Designing a nanobody against a NIPSNAP domain protein

The target is a NIPSNAP domain-containing protein from a Chloroflexota bacterium. The site spans several helices, neighbouring strands and a little loop, and mixes hydrophobic side chains with charged ones.

Target sequence: MAIINRRTFYAKVGQAGPLVAHLREFGKITAQHGMALKQRILTDHQSGRTDRVVWEWEVESMAELDMEALVAGNQAAADAFSKWERTMNGMIEYAEVENWKVE

Starting nanobody sequence: QVQLVESGGGLVQAGGSLRLSCAASGSRIIDNDVGWYRQAPGKQRELVAAIYLFFYTEYADSVKGRFTISRDNAKNTVYLQMNSLKPGDTAVYYCNLELSGDRERYDYWGQGTQVTVSS

Predicted structure:
């Protein structure tokens, strides 16, 4: 069963571009620690929603969204994600999270 | 319906320790940012500690080094370990989950648990 976990970020003024780059850094961290994660980044294309950045993970179950299980006790990975998250939090005003089942 | 039930509060002497628990139902803590807030009589509710989805943690300056937030996703429970308690820590402590979807109503709160620290 495929699930799309979607985060819609409302970026602070001037931060949408930097946020896109920072979301790509998350993918590098997962790769550096041997974690496979299907993810994509979406931005507005001519719909007038330029303050929004969408981040999606495609997973086979809700259990695959559990970050503790994903890092599996790898403290170096957890520390890297923590530092990454502190930076991300400074780029956004607000985020929305949804889970969508792929039919 | 999301429900949060805090426990573990009580009366403790200064220098003592308490561990607060917040059991969540109706939503998973792994989908949310999770925090502990406190409110003393006559004061505004203030953030004590938060743990974010990707392991980032924040603490109020007044509790850094003494309090530790943690979570147990299997039990859908958030903890606040409070060490070296001071009378100024006396307050009602509230668990909070921040949910998405409704910008006007995306936070959930428990009923709170009283912590009283005697001199």
């Amino acid at each position: 069963m495929a699930i799309i976990n979607r985060r819609t970020f409302y970026a602070k003024v001037g931060q949408a571009g930097p946020l896109v780059a920072h979301l790509r850094e998350f993918g590098k961290i997962t790769a550096q620690h041997g974690m496979a994660l299907k993810q994509r980044i979406l931005t507005d294309h001519q719909s007038g929603r330029t303050d929004r950045v969408v981040w999606e993970w495609e997973v086979e179950s809700m259990a695959e969204l559990d970050m503790e299980a994903l890092v599996a006790g790898n403290q170096a990975a957890a520390d890297a994600f923590s530092k990454w998250e502190r930076t991300m939090n400074g780029m956004i005003e607000y985020a929305e999270v949804e889970n969508w089942k792929v039919e | 319906q999301v429900q949060l039930v805090e426990s573990g509060g009580g009366l403790v002497q200064a220098g003592g320790s308490l561990r607060l628990s917040c059991a969540a139902s109706g939503s998973r803590i792994i989908d949310n940012d999770v925090g502990w807030y406190r409110q003393a009589p006559g004061k505004q509710r203030e953030l004590v500690a938060a743990i974010y989805l990707f392991f980032y943690t924040e603490y109020a300056d007044s509790v850094k080094g003494r309090f530790t937030i943690s979570r147990d996703n299997a039990k859908n429970t958030v903890y606040l370990q409070m060490n070296s308690l001071k009378p100024g820590d006396t307050a009602v402590y509230y668990c909070n989950l921040e949910l998405s979807g409704d910008r006007e109503r995306y936070d959930y709160w428990g009923q709170g648990t009283q912590v009283t620290v005697s001199s």

Residues are numbered sequentially along each chain, with no antibody numbering scheme. Nothing here is measured: the structures are computed, and each change in binding reflects how a prediction model scores that variant's interface. All mutations are in the nanobody, and each variant is built on and compared with the reference, the best design so far.

Q: What does Y52H do in CDR2?

A: The modelled interaction gets much weaker. Y52 rests against the target's E85, but with histidine no reliable complex is predicted. The smaller, more polar ring may be a poor substitute for that packing.

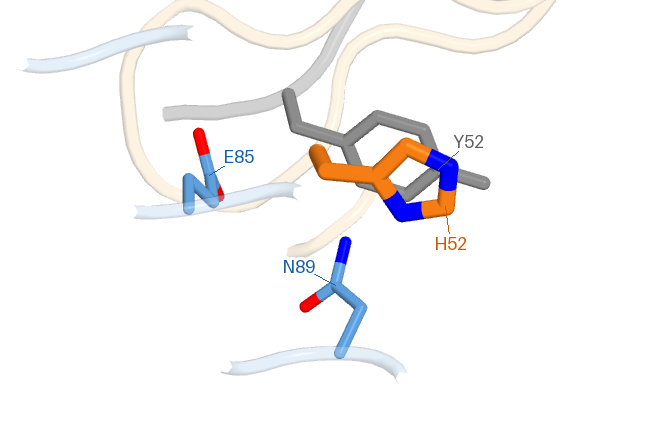
Y52H near target E85 and N89, with the old side chain gray, the new one orange and target residues blue. Throughout, dashed lines are the polar contacts of just the one model drawn; some don't hold up in repeat predictions, and the text doesn't count them.

Q: How does F54L, also in CDR2, fare?

A: It is inferior by the score. F54 nestles among target F26, W55, W57, M67, W84 and E85. Leucine keeps the last three but loses the others, along with a backbone hydrogen bond to target S82. It seems too small to fill this aromatic pocket.

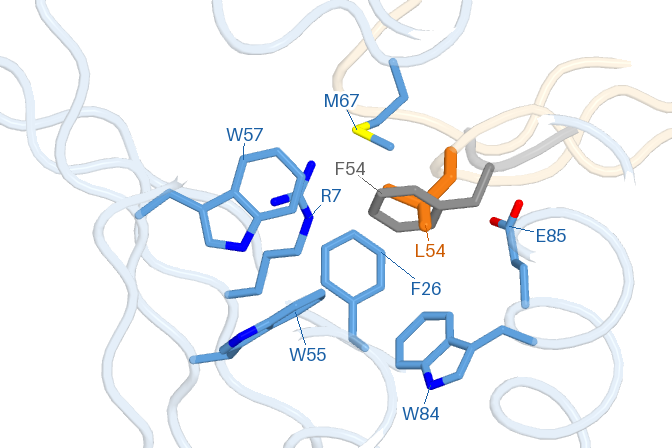
F54L with target F26, W55, W57, M67 and W84.

Q: What happens with Y52L+S100A?

A: The pair is expected to hurt greatly. Y52 touches target E85 and S100, in CDR3, touches target E96, but the variant finds no dependable binding position. Losing the ring at 52 is a plausible cause, though the mutations are not separated.

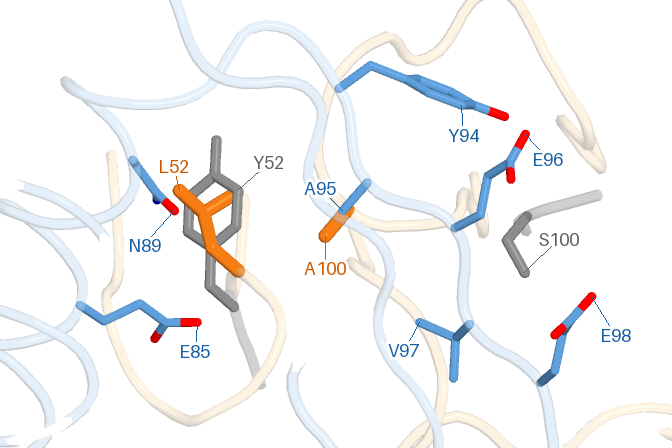
Y52L+S100A overlaid on the reference pose, near target E85, N89 and E96.

Q: What is the effect of F55Y in CDR2?

A: It is far inferior by the score. F55 lies against target M67, E68, V71, A78, F81 and S82, and adding one hydroxyl leaves the model unable to place the nanobody with confidence. This largely hydrophobic patch probably has little room for a polar tip.

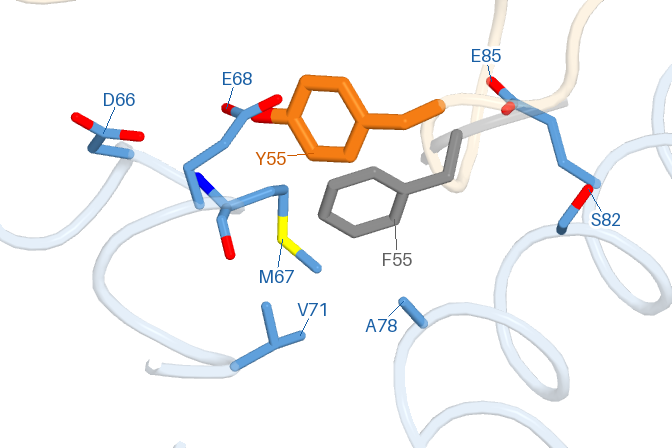
F55Y overlaid on the reference pose, near target M67, E68, V71 and A78.

Q: How does F54Q+F55H compare?

A: The modelled interaction becomes far weaker, and no trustworthy complex emerges. Both phenylalanines give way to polar side chains, which presumably suit their hydrophobic surroundings poorly.

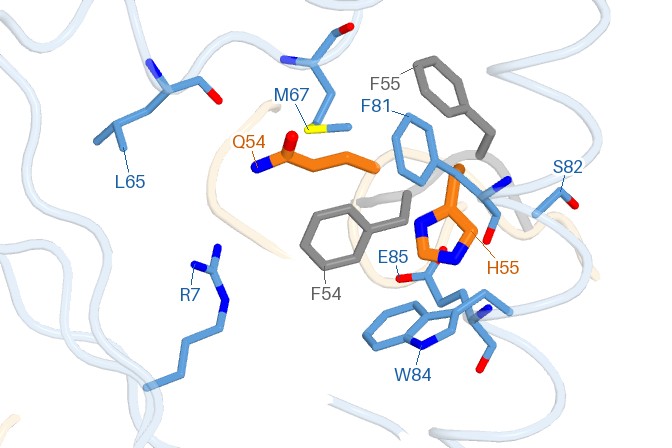
F54Q+F55H overlaid on the reference pose, near target M67, F81, W84 and E85.

Q: What about F55L+Y56R?

A: This variant is much inferior by the score, and its placement is uncertain. In the reference, CDR2's Y56 leans on target E85 and R86. Arginine could repel R86, and leucine offers less surface than F55, so either may contribute.

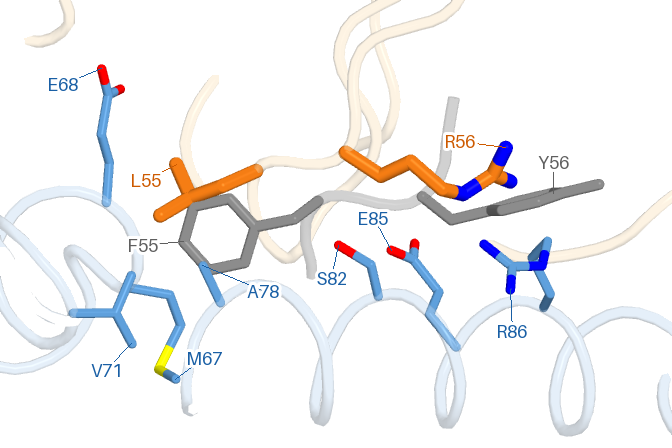
F55L+Y56R with target M67, V71, E85 and R86.

Q: What does Y52K do?

A: It is expected to hurt badly. Lysine might in principle pair with target E85, yet no convincing complex forms. A flexible, charged chain apparently cannot replace the ring that lies against that glutamate.

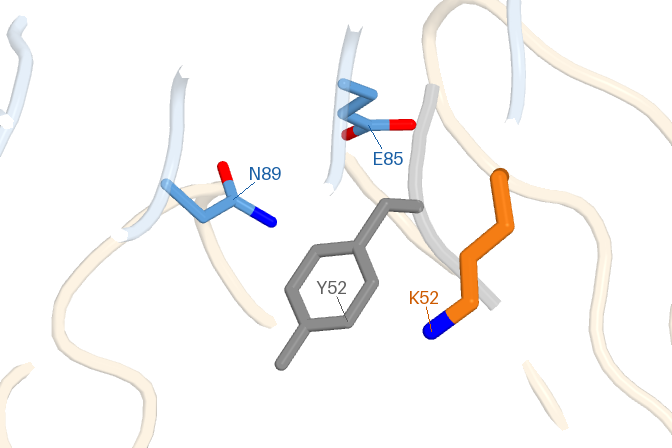
Y52K beside target E85 and N89.

Q: How does D33P in CDR1 fare?

A: The modelled interaction gets stronger. D33 sits near target E85, another negative charge, whereas proline makes no lasting target contact. Nearby, the nanobody's D31 gains hydrogen bonds to target R7 and N99 and packs against V97, though its N73 loses a bond to target E68. Relief of repulsion is a likely reason, perhaps helped by a stiffer loop. D33P joins the reference.

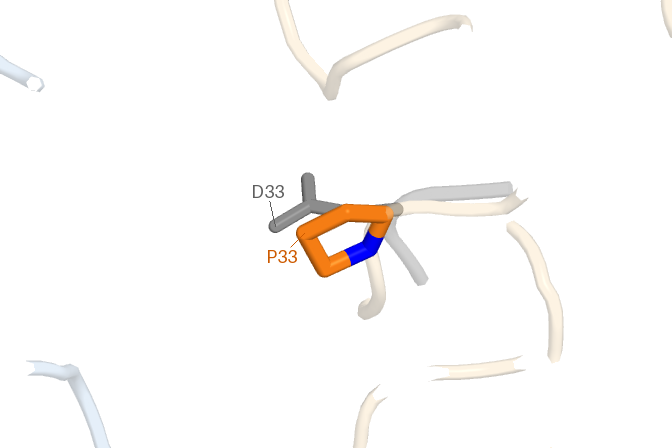
D33P, with no target residue close enough to draw.

Q: What follows from F55I+Y56N?

A: The result is far inferior by the score. Isoleucine keeps much of F55's packing but loses target V71 and the backbone bond to S82. N56 hydrogen-bonds to target S82 and R86 but no longer packs on R86. The new polar bonds seem not to repay the loss of two rings.

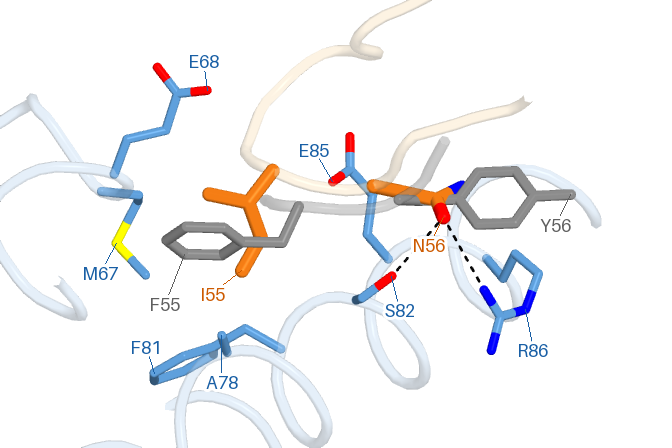
F55I+Y56N with target M67, F81, S82, E85 and R86.

Q: What is the effect of L53I+R103Y?

A: The score is essentially unchanged, so the reference stays. In CDR2, isoleucine preserves L53's contact with target R7 and backbone bond to E85. In CDR3, tyrosine gives up R103's salt bridge to target D51 and contacts with Y94, but swaps repulsion from target R52 for a hydrogen bond. These effects may cancel.

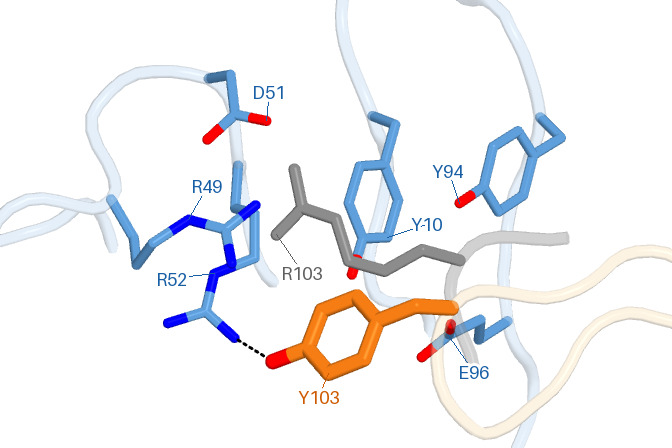
R103Y with target Y10, D51, R52, Y94 and E96.

Q: How does Y52S+R105K compare?

A: The modelled interaction weakens sharply. Serine hydrogen-bonds to target E85 instead of packing against it, and the nanobody's F54 and F55 lose their backbone bonds to target S82. In CDR3, lysine drops R105's bond to the target's E93 backbone. The ring at 52 may help seat CDR2, but either mutation could be costly.

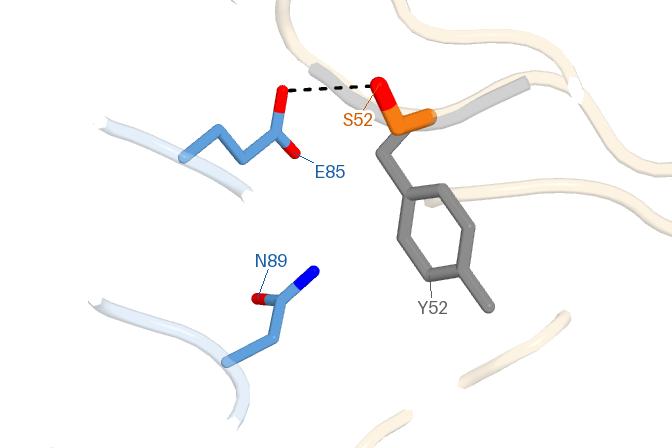
Y52S beside target E85 and N89.

Q: What happens with F55Y+R105H?

A: It is expected to hurt considerably. Y55 loses target M67, F81 and the backbone bond to E85, while H105 gives up the bond to target E93. This fits the earlier result for F55Y alone, so the cost of R105H is unclear.

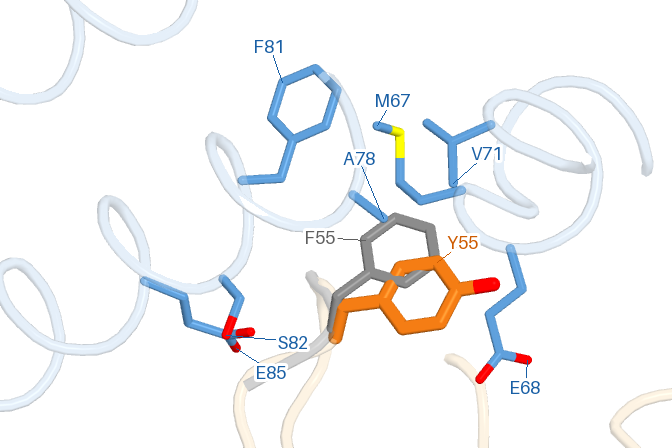
F55Y with target M67, E68, V71, A78 and F81.

Q: What about Y56F+R105F?

A: This pair is far inferior by the score. F56 keeps the tyrosine's contacts with target E85 and R86. F105 loses the bond to target E93, and the nanobody's S100 leaves target E96. That points toward CDR3, without ruling out a role for the missing hydroxyl at 56.

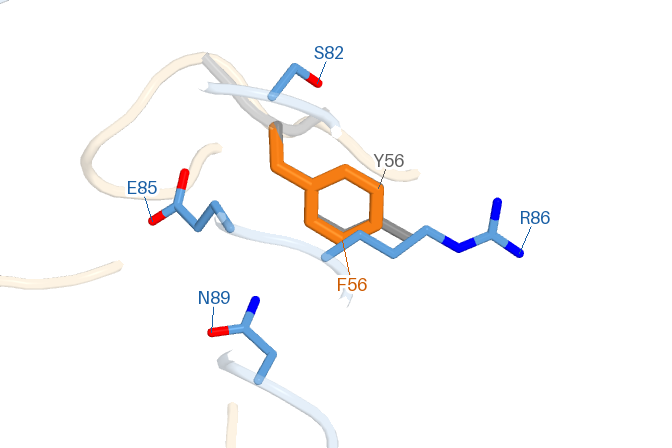
Y56F with target S82, E85, R86 and N89.

Q: What does Y52F+G101R do?

A: The variant is superior by the score. F52 still packs against target E85 and adds N89, while position 101 in CDR3 only grazes target E96 before and after. The gain comes although the nanobody's S100 loses contacts with target A95 and E96, and its D31 loses the bond to target R7. Better ring packing is a reasonable guess, but neither mutation is tested alone. Both enter the reference.

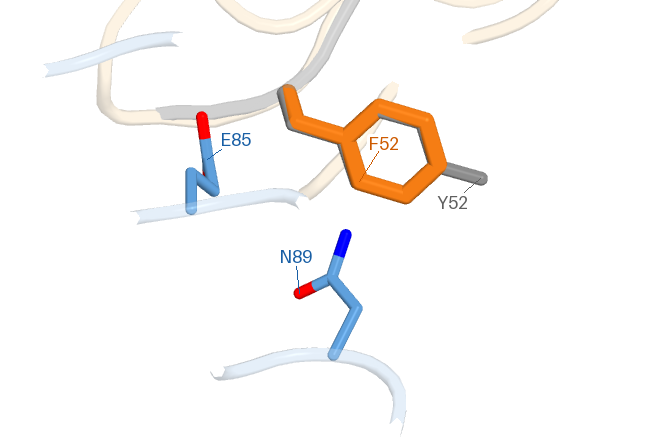
Y52F beside target E85 and N89.

Q: How does R103H fare?

A: The modelled interaction holds about level, and R103 is retained. Histidine keeps the packing on target Y10 and the backbone bond to E96, and adds a hydrogen bond to Y94. It loses the salt bridge to target D51 but also the repulsion from R49 and R52, which may explain the even trade.

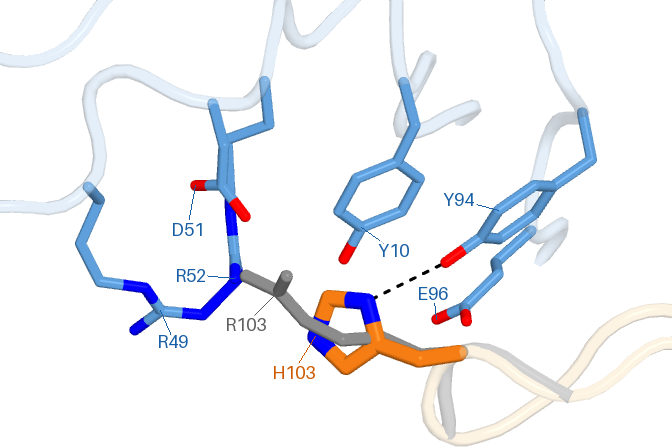
R103H with target Y10, R49, D51, R52 and Y94.

Q: What is the effect of F54N?

A: It is expected to hurt severely. Asparagine contacts only target E85, abandoning the aromatic pocket, and the nanobody's F52 and F55 lose contacts too. The larger loss than with leucine, though on a different reference, suggests that both size and hydrophobicity count here.

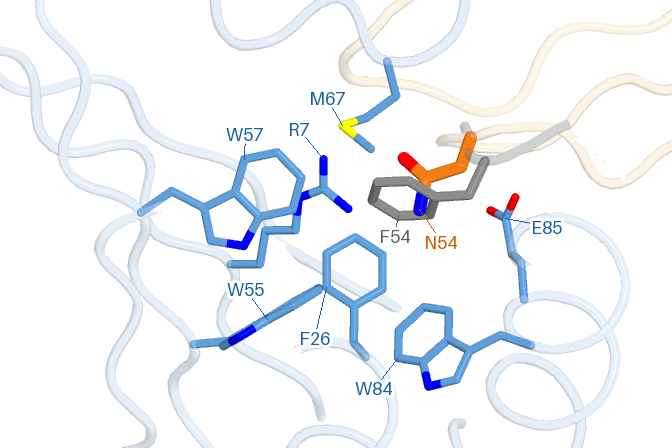
F54N with target F26, W55, W57, W84 and E85.

Q: What happens with L53M+S100A?

A: The pair is expected to help. M53 keeps the same backbone bond to target E85, and A100 packs against target E96 as well as Y94. The nanobody's F54 also gains target R7, and its R105 gains target Y94. A snugger fit on the strands is plausible, though the credit cannot be divided. Both are carried forward, casting more suspicion on Y52L in the earlier Y52L+S100A result.

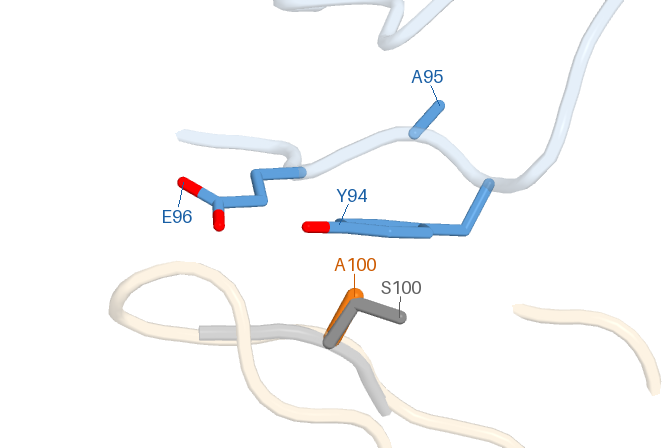
S100A with target Y94, A95 and E96.

Q: How does F52L+R103K compare?

A: The modelled interaction gets much weaker. K103 reproduces the arginine's contacts, whereas L52 keeps target N89 but loses E85. The nanobody's F54 loses target F26, and both F54 and F55 lose backbone bonds to target S82. The missing ring at 52 is the likelier cause.

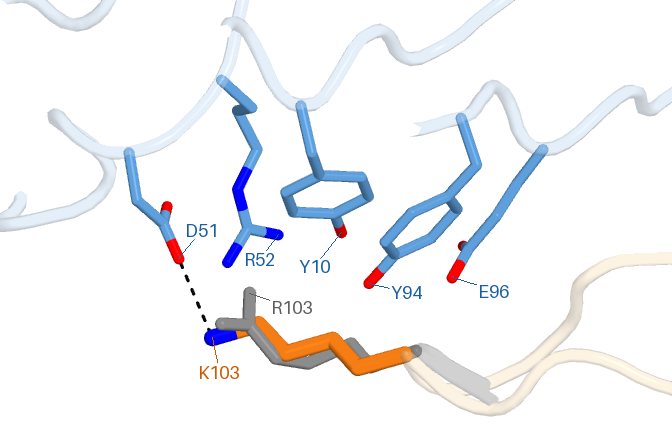
R103K with target Y10, D51, R52, Y94 and E96.

The best design overall carries D33P+Y52F+L53M+S100A+G101R. It is far superior to the start by the score, and its interface is predicted with confidence.

Final nanobody sequence: QVQLVESGGGLVQAGGSLRLSCAASGSRIIDNPVGWYRQAPGKQRELVAAIFMFFYTEYADSVKGRFTISRDNAKNTVYLQMNSLKPGDTAVYYCNLELARDRERYDYWGQGTQVTVSS

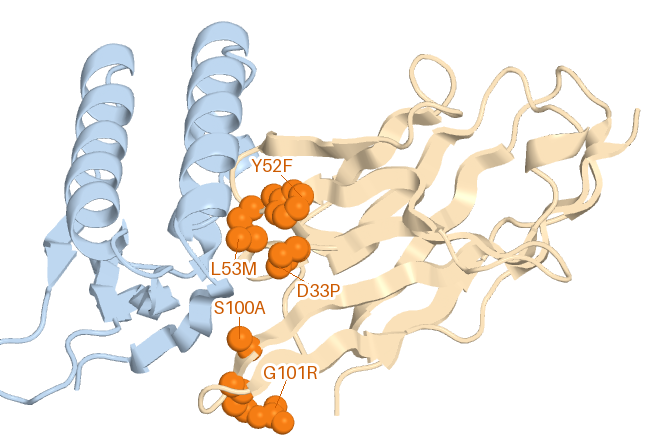
The final complex, with the target pale blue, the nanobody pale orange and side chains that differ from the start as orange spheres.

The predictions favor an interface built on CDR2's rings. F54 fills the pocket lined by target F26, W55, W57 and W84, and F55 covers the patch around target M67, V71, A78 and F81. Position 52 does best with phenylalanine or tyrosine against target E85, while Y56 lies on target E85 and R86. The backbone of nanobody residues 53 to 56 hydrogen-bonds to target E85, so preserving the loop's shape probably matters too.

Around this core, the predictions favor uncharged proline over aspartate at 33. They accommodate methionine at 53, alanine at 100 and arginine at 101, and tolerate several side chains at 103. R105, bonded to the target's E93 backbone, seems worth keeping, although it is never changed alone. The things to avoid are smaller or polar residues at 52, 54 and 55, even an added hydroxyl at 55, and negative charge near target E85.